Minibinder mutations against a DUF4352 domain-containing protein from Mariniflexile

Target sequence, possibly one domain of the protein: MANLFKCLNIISLTFLLSSSCFYGQNPDFKNLDVQILKVEDRYSIPQGSHAILSSRGSFKMIQLVIKNTGKPPINLNFKNVFALDKLGNRYPIYFLKPFPKKKKKLKGNRNLKKTLYFDFPHNHEPVMILIEDRKFQLYF

Starting binder sequence: SERIFRIRVREYFKEVGGELRLILIITLEENGEVVYTLRFSRFDPEDEEDREIVANFLELIARRIAQ

Structure prediction before any mutation:
Amino acid sequence: MANLFKCLNIISLTFLLSSSCFYGQNPDFKNLDVQILKVEDRYSIPQGSHAILSSRGSFKMIQLVIKNTGKPPINLNFKNVFALDKLGNRYPIYFLKPFPKKKKKLKGNRNLKKTLYFDFPHNHEPVMILIEDRKFQLYF
Amino acid sequence: SERIFRIRVREYFKEVGGELRLILIITLEENGEVVYTLRFSRFDPEDEEDREIVANFLELIARRIAQ
């Protein structure tokens, strides 16, 4: 009885650790580094020369630099970028500058400056940014 | 936790300095409250940039509804 439970516990622990290592160590993104330049509230955002986008003050602007610290290129998909609140809720990008539509290939030792806009309804505050499988704190 | 969305579109012409300008206002409401407003002071439906701005706003609306 005790040997069977020990074997089950060892196998279960090994499987959980292996699964966590497999999911938590995606080599494509381990070399991402992020520097947060600015986090601000926004009520309106100019859209070209003759348009304004407005909200009830729920927009957050996050300006950051994403760097590839390694040699292999990193393929960023901005659909996989989220702001996180302290409850772990995910908020997708609603708008970013430069005005991009596509995935971005970030070559080794290059960086990319982006301004991201998120909508945070009802007094939610961002605390982290999630880029692919990597989390970065917005404040220190 | 019922979410009711309404999209309102208003357009009208306004004369500014002898020029006739098309005003376009697109608003998203959720449960009776305004969430987003896109306002053009001079909308040109033949301008690719103006059309792109509208398209991006519609994507923003879609993402909000899908949350």

Every structure and binding outcome described here is a computational prediction rather than a measurement.

Q: In the starting binder, E33 on strand 3 forms a salt bridge with target R56, and L60 on helix 1 rests against target Y94. What does E33Y/L60E do?

A: The pair is predicted to be harmful, so the starting binder remains the incumbent. No reliable bound arrangement emerges. Removing the charge that pairs with target R56 and placing a carboxylate beside an aromatic ring could each contribute.

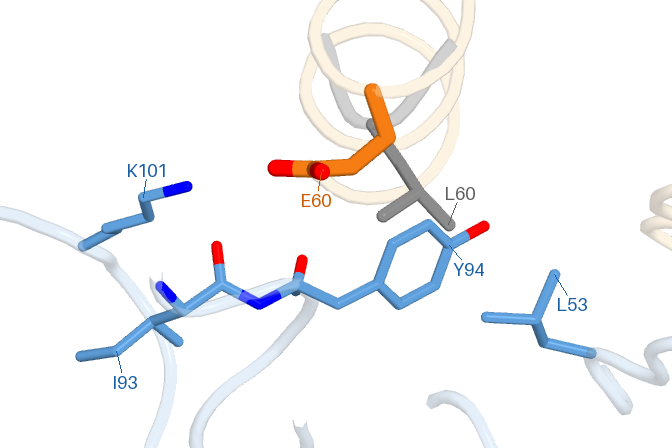
L60E is shown near target L53, I93, Y94 and K101, with the old side chain gray, the new one orange and target residues blue. In every panel, a dashed line is a polar contact in that particular model; the discussion ignores those that don't recur across predictions.

Q: Binder loop residue R42 lies against target H50. On the helix, N56 touches target F99, while R63 contacts target P92 and hydrogen-bonds to the I93 backbone. How does R42Y/N56Y/R63N fare?

A: This design is a poorer predicted binder and is dropped. Y42 keeps target H50, and Y56 reaches target F95, F99 and the Y94 backbone. However, N63 has no lasting partner, and binder Y36 loses target F59. These losses may outweigh the new aromatic contacts.

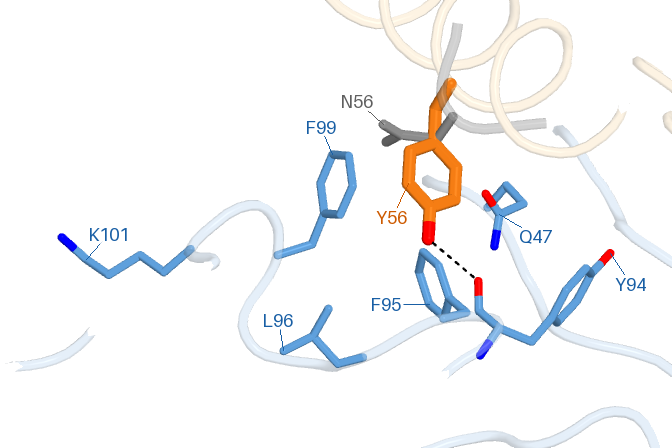
N56Y is shown with nearby target residues, including Y94, F95 and F99.

Q: What happens when L60K alone replaces the helix leucine that leans on target Y94?

A: The modelled interface deteriorates, and L60 stays. K60 still touches target Y94 and even adds a salt bridge with D119. That bridge may not repay the cost of stripping water from a charged group at a site suited to leucine.

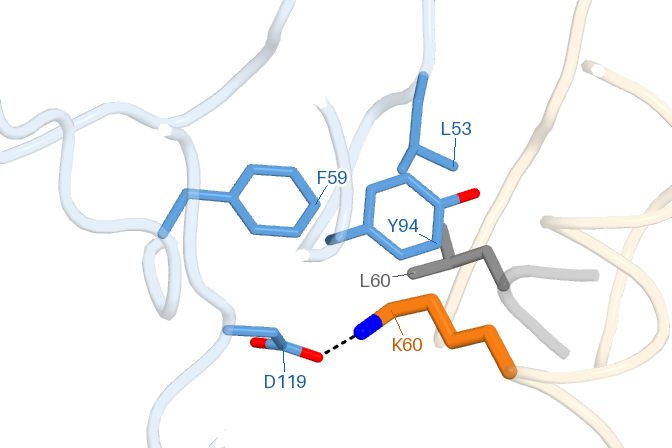
L60K is shown beside target L53, F59, Y94 and D119.

Q: Binder loop residue S41 hydrogen-bonds to the backbone of target H50, and helix residue F57 packs against target L53. How does S41E/F57K compare with the incumbent?

A: It is far inferior by the score and is rejected. The binder cannot be placed on the target with confidence. Putting a charge against hydrophobic target L53 is a plausible cause, although the two mutations are not separated.

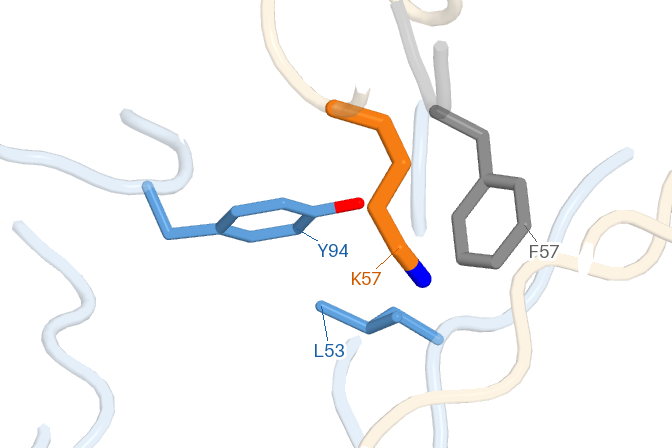
F57K is shown next to target L53 and Y94.

Q: Binder strand residue R39 pairs its backbone with target I52. On the helix, E49 grazes target G48 and R64 forms a salt bridge with target D119. What follows from R39I/E49W/R64Y?

A: The modelled interface improves, and this design becomes the incumbent. I39 keeps the backbone pairing, W49 packs against target F99 and P100, and Y64 contacts target P121 and hydrogen-bonds to R56. Binder E30 also gains a salt bridge with target R56, and binder Q67 a hydrogen bond to target H122. Broader aromatic packing at both ends of the helix may explain the gain, but no single mutation can be credited.

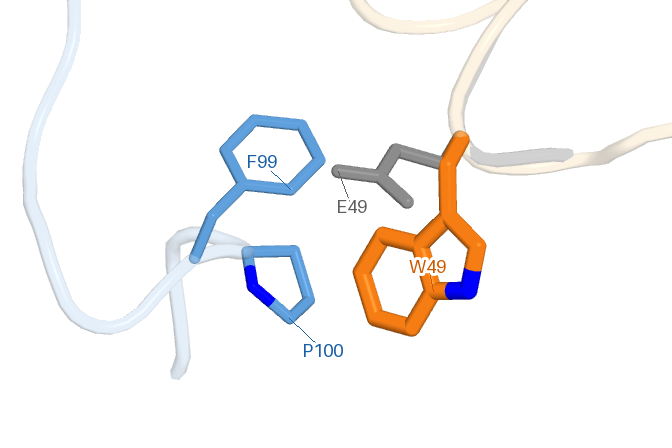
E49W is shown with target F99 and P100, the old binder overlaid on the new pose.

Q: Binder I53, on the helix, sits against target Q47. What is the effect of shortening it with I53V?

A: The mutation is computed to be strongly favorable and is carried forward. V53 still touches target Q47, and binder W49 now packs against that residue and hydrogen-bonds to its backbone. Binder V35 trades a backbone bond with target R56 for packing, while binder E52 and R63 lose their packing on target F99 and P92, respectively. The smaller side chain may let the helix settle into a better fit.

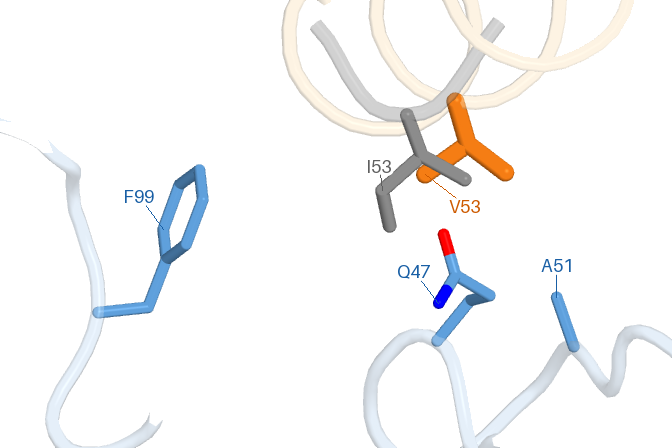
I53V is shown among target Q47, A51 and F99.

Q: In the incumbent, strand residue I39 makes a backbone bond with target I52, and helix residue E52 has no consistent partner. How does I39R/E52Y turn out?

A: It is a better predicted binder and takes over as the incumbent. The restored R39 makes the same backbone bond, while Y52 packs against target F99. Contact between aromatic rings is a reasonable explanation, though a contribution from the arginine cannot be excluded.

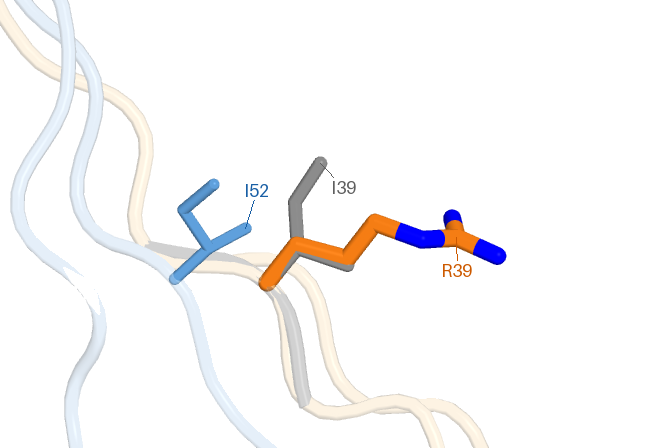
I39R is shown alongside target I52.

Q: Binder strand residue F40 covers target A51, while helix residue F57 contacts target L53 and has a backbone hydrogen bond with Y94. What comes of F40H/F57M?

A: The design is inferior by the score, so both phenylalanines stay. H40 touches target H50 and A51, and M57 keeps target L53 but lacks the bond with Y94. A more polar ring and a flexible chain may fit this nonpolar patch less well.

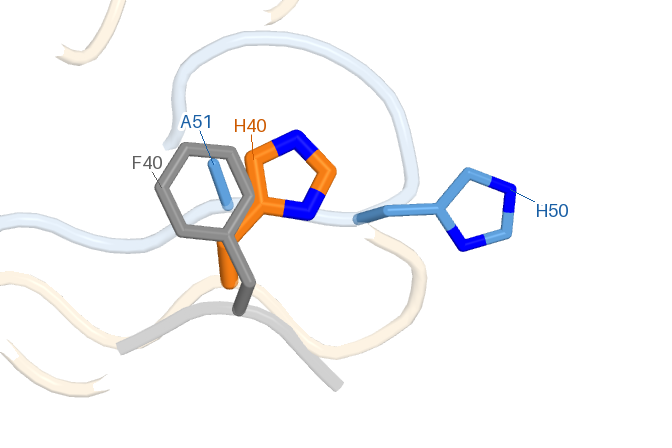
F40H is shown against target H50 and A51.

Q: Binder strand residue E33 now only brushes target R56, loop residue R42 rests on target H50, and helix residue L60 contacts target L53, Y94 and D119. What does E33K/R42F/L60M do?

A: The combination is computed to be unfavorable and is set aside. K33 finds no stable partner, F42 stays on target H50, and M60 retains target L53 and Y94 but loses D119. Binder N56 gains a hydrogen bond to the target Y94 backbone. Methionine may fit less snugly than leucine, or K33 may repel target R56.

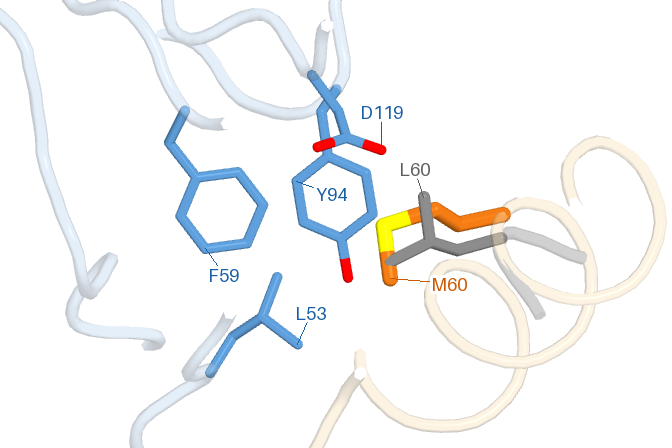
L60M is shown with target L53, F59, Y94 and D119.

Q: On the binder strand, L38 and F40 meet target L53 and A51, respectively, while helix residue N56 touches target Y94. How does L38K/F40W/N56Q fare?

A: It is predicted to be very harmful and is discarded. With no dependable model of the complex, the new contacts are unknown. A lysine facing target L53 could be costly to bury, and tryptophan could crowd the paired strands.

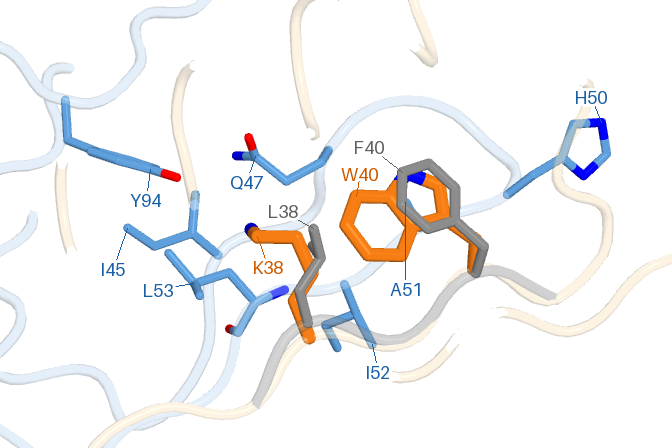
L38K/F40W is overlaid on the earlier design's pose, near target residues including A51, L53 and Y94.

Q: Binder strand residue V34 makes marginal contact with target R56, and loop residue S41 bonds to the target H50 backbone. What is the result of V34A/S41R?

A: The pair is predicted to be harmless but brings no gain, so the incumbent stands. A34 remains at the fringe of target R56. R41 keeps the backbone pairing with target H50 and replaces serine's other hydrogen bond with one to the target S49 backbone, apparently an even exchange.

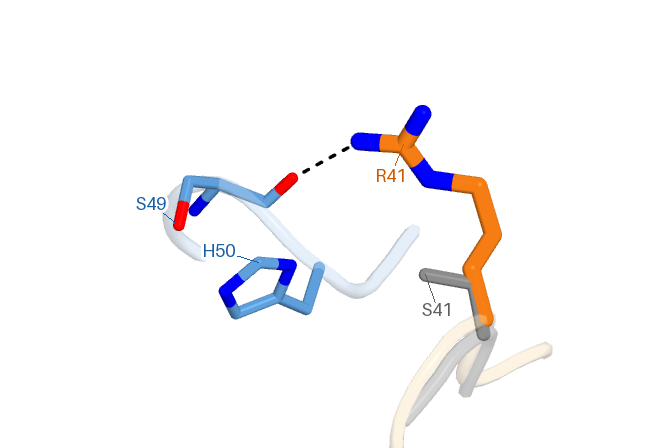
S41R is shown beside target S49 and H50.

Q: Binder R63, late in the helix, now only skims target P92. What does R63H change?

A: The design is about level by the score and is not adopted. H63 makes no persistent contact with the target, and the arginine probably has little left to lose.

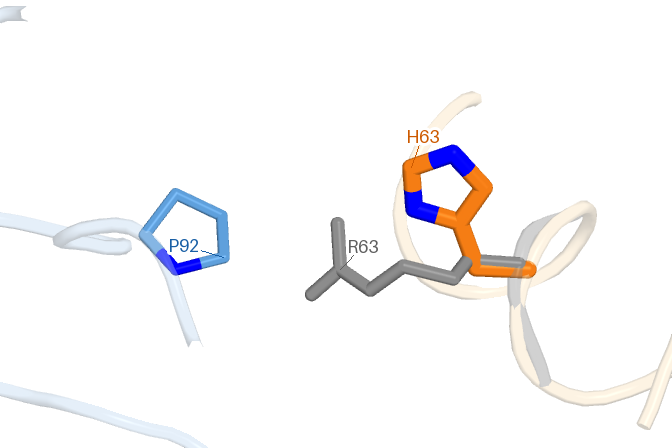
R63H is shown near target P92.

Q: Binder strand residue Y36 packs against target S55, F59 and D119 and hydrogen-bonds to D119. What happens with Y36K?

A: The modelled interface deteriorates sharply, and Y36 is retained. K36 hydrogen-bonds to target S55 and forms a salt bridge with D119, but the ring's packing is gone. Binder Y64 also loses target P121, and binder Q67 its hydrogen bond to target H122. New polar contacts elsewhere do not compensate, which suggests that the tyrosine's fit matters more than charge pairing.

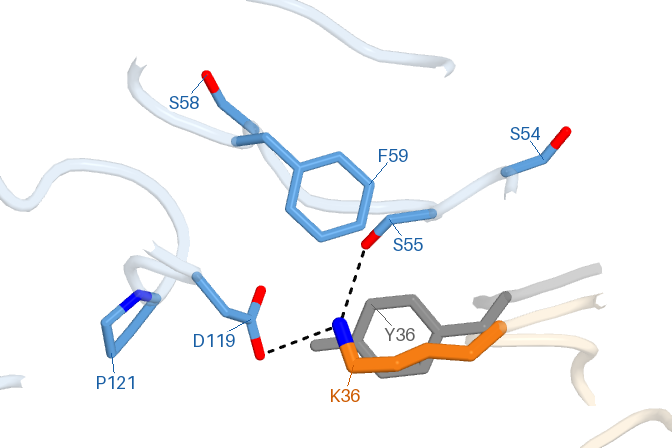
Y36K is shown among target residues including S55, F59, D119 and P121.

Q: Binder strand residue T37 pairs with the target S54 backbone. On the helix, F57 and L60 both engage target L53 and Y94, and L60 also touches target D119. How does T37V/F57V/L60Y compare?

A: It is a much poorer predicted binder and is rejected. V37 preserves the pairing, and V57 keeps target L53 but loses the backbone bond with Y94. Y60 touches target Y94 and bonds to the I93 backbone, giving up L53 and D119, while binder N56 slips off target Y94. Shrinking one helix residue and enlarging its neighbor probably distorts their shared packing surface.

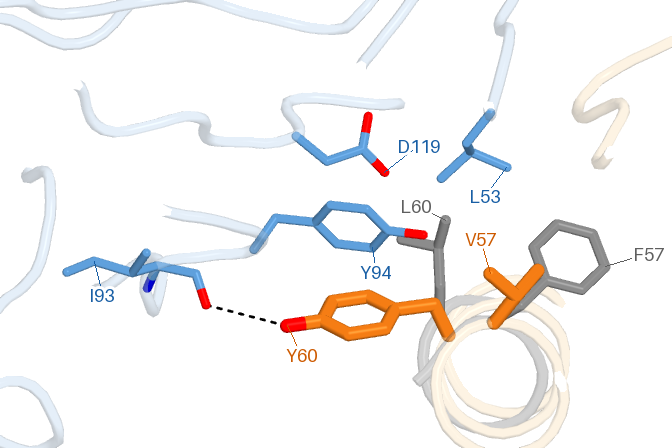
F57V/L60Y is shown with target L53, I93, Y94 and D119.

Q: Binder R39 pairs with target I52 along the strand. What does removing its side chain through R39G do?

A: The mutation is computed to be neutral, and the incumbent keeps R39. G39 makes the same backbone hydrogen bond, so this position appears to work mainly through its main chain.

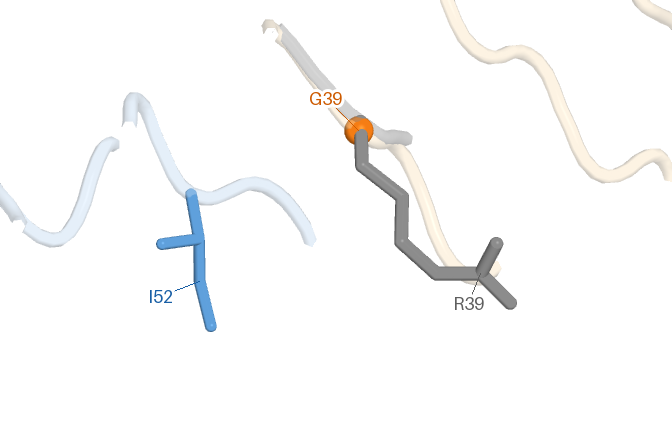
R39G is shown next to target I52.

Q: On the binder strand, Y36 nestles against target S55, F59 and D119, and R39 pairs with target I52. The binder's terminal Q67 touches and hydrogen-bonds to target H122. What follows from Y36W/R39L/Q67E?

A: These mutations are computed to be highly unfavorable, and none is kept. L39 maintains the pairing, but W36 retains only target S55, and E67 lets go of target H122. Binder V35, L60 and Y64 lose packing on target R56, L53 and P121, respectively. Tryptophan is bulkier than tyrosine and lacks its hydroxyl, so it may unseat this region, with E67 possibly adding to the damage.

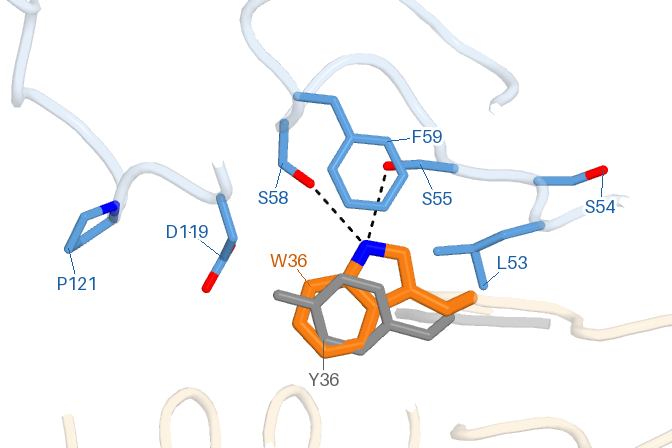
Y36W is shown with surrounding target residues, including S55, F59 and D119.

Q: Binder strand residue R39 bonds to the target I52 backbone, and its neighbor F40 lies over target A51. How does R39H/F40L fare?

A: Predicted binding is essentially unchanged, and the incumbent remains. Both contacts persist, while binder R42 and D50 gain interactions with target H50. Leucine seems able to supply the nonpolar cover that target A51 needs.

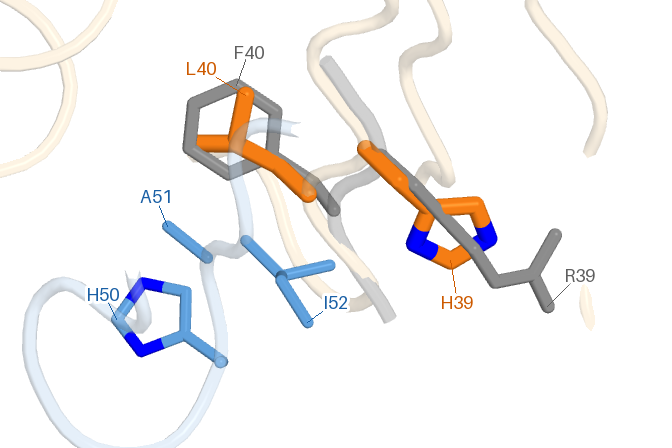
R39H/F40L is shown along target H50, A51 and I52.

Q: Binder loop residue R42 leans on target H50. What is the effect of R42Q?

A: It is predicted to be harmless, with no advantage, and is not carried forward. Q42 still packs against target H50 and adds a hydrogen bond to it, suggesting that a positive charge is unnecessary here.

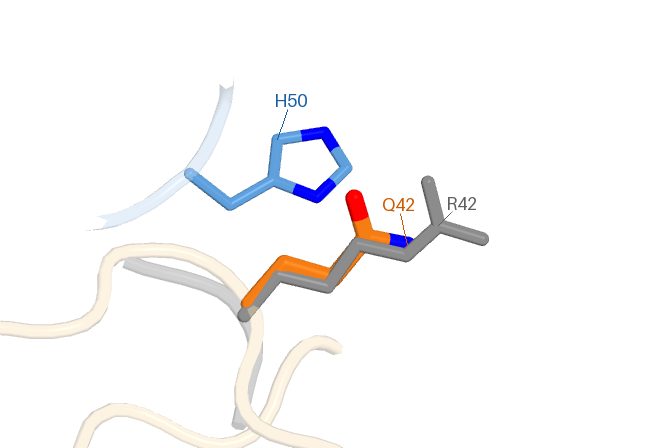
R42Q is shown beside target H50.

The best design overall carries E49W/E52Y/I53V/R64Y. It is a far better predicted binder than the starting design, and its interface is modelled with confidence.

Final binder sequence: SERIFRIRVREYFKEVGGELRLILIITLEENGEVVYTLRFSRFDPEDEWDRYVVANFLELIARYIAQ

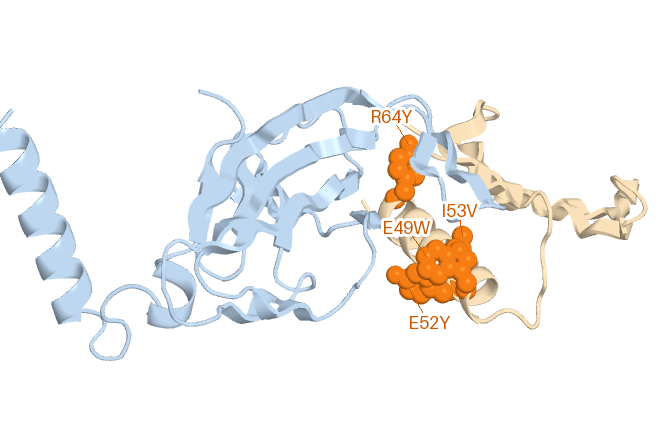
The final complex is shown with the target pale blue, the binder pale orange and side chains that differ from the start as orange spheres.

The predictions favor a binder whose backbone at positions 37, 39 and 41 pairs with target S54, I52 and H50. Side chains can vary at binder positions 39 and 41, as they can at 34, 42 and 63. Position 36 favors tyrosine, which packs against target S55 and F59 while hydrogen-bonding to D119. Binder L38, F57 and L60 form a hydrophobic cluster around target L53, with L60 also meeting target Y94, and either phenylalanine or leucine at position 40 covers target A51.

Along the binder helix, the favored arrangement has a small valine at 53 against target Q47, aromatic W49 and Y52 against target F99, and Y64 against target P121 and H122, with binder Q67 also bonding to H122. Of the retained mutations, only I53V is tested alone. The predictions argue against charges in the hydrophobic cluster, reshaping binder F57 or L60, and replacing Y36 with lysine or tryptophan. In particular, they do not favor giving up a well-fitting side chain at 36 or 60 for a salt bridge with target D119.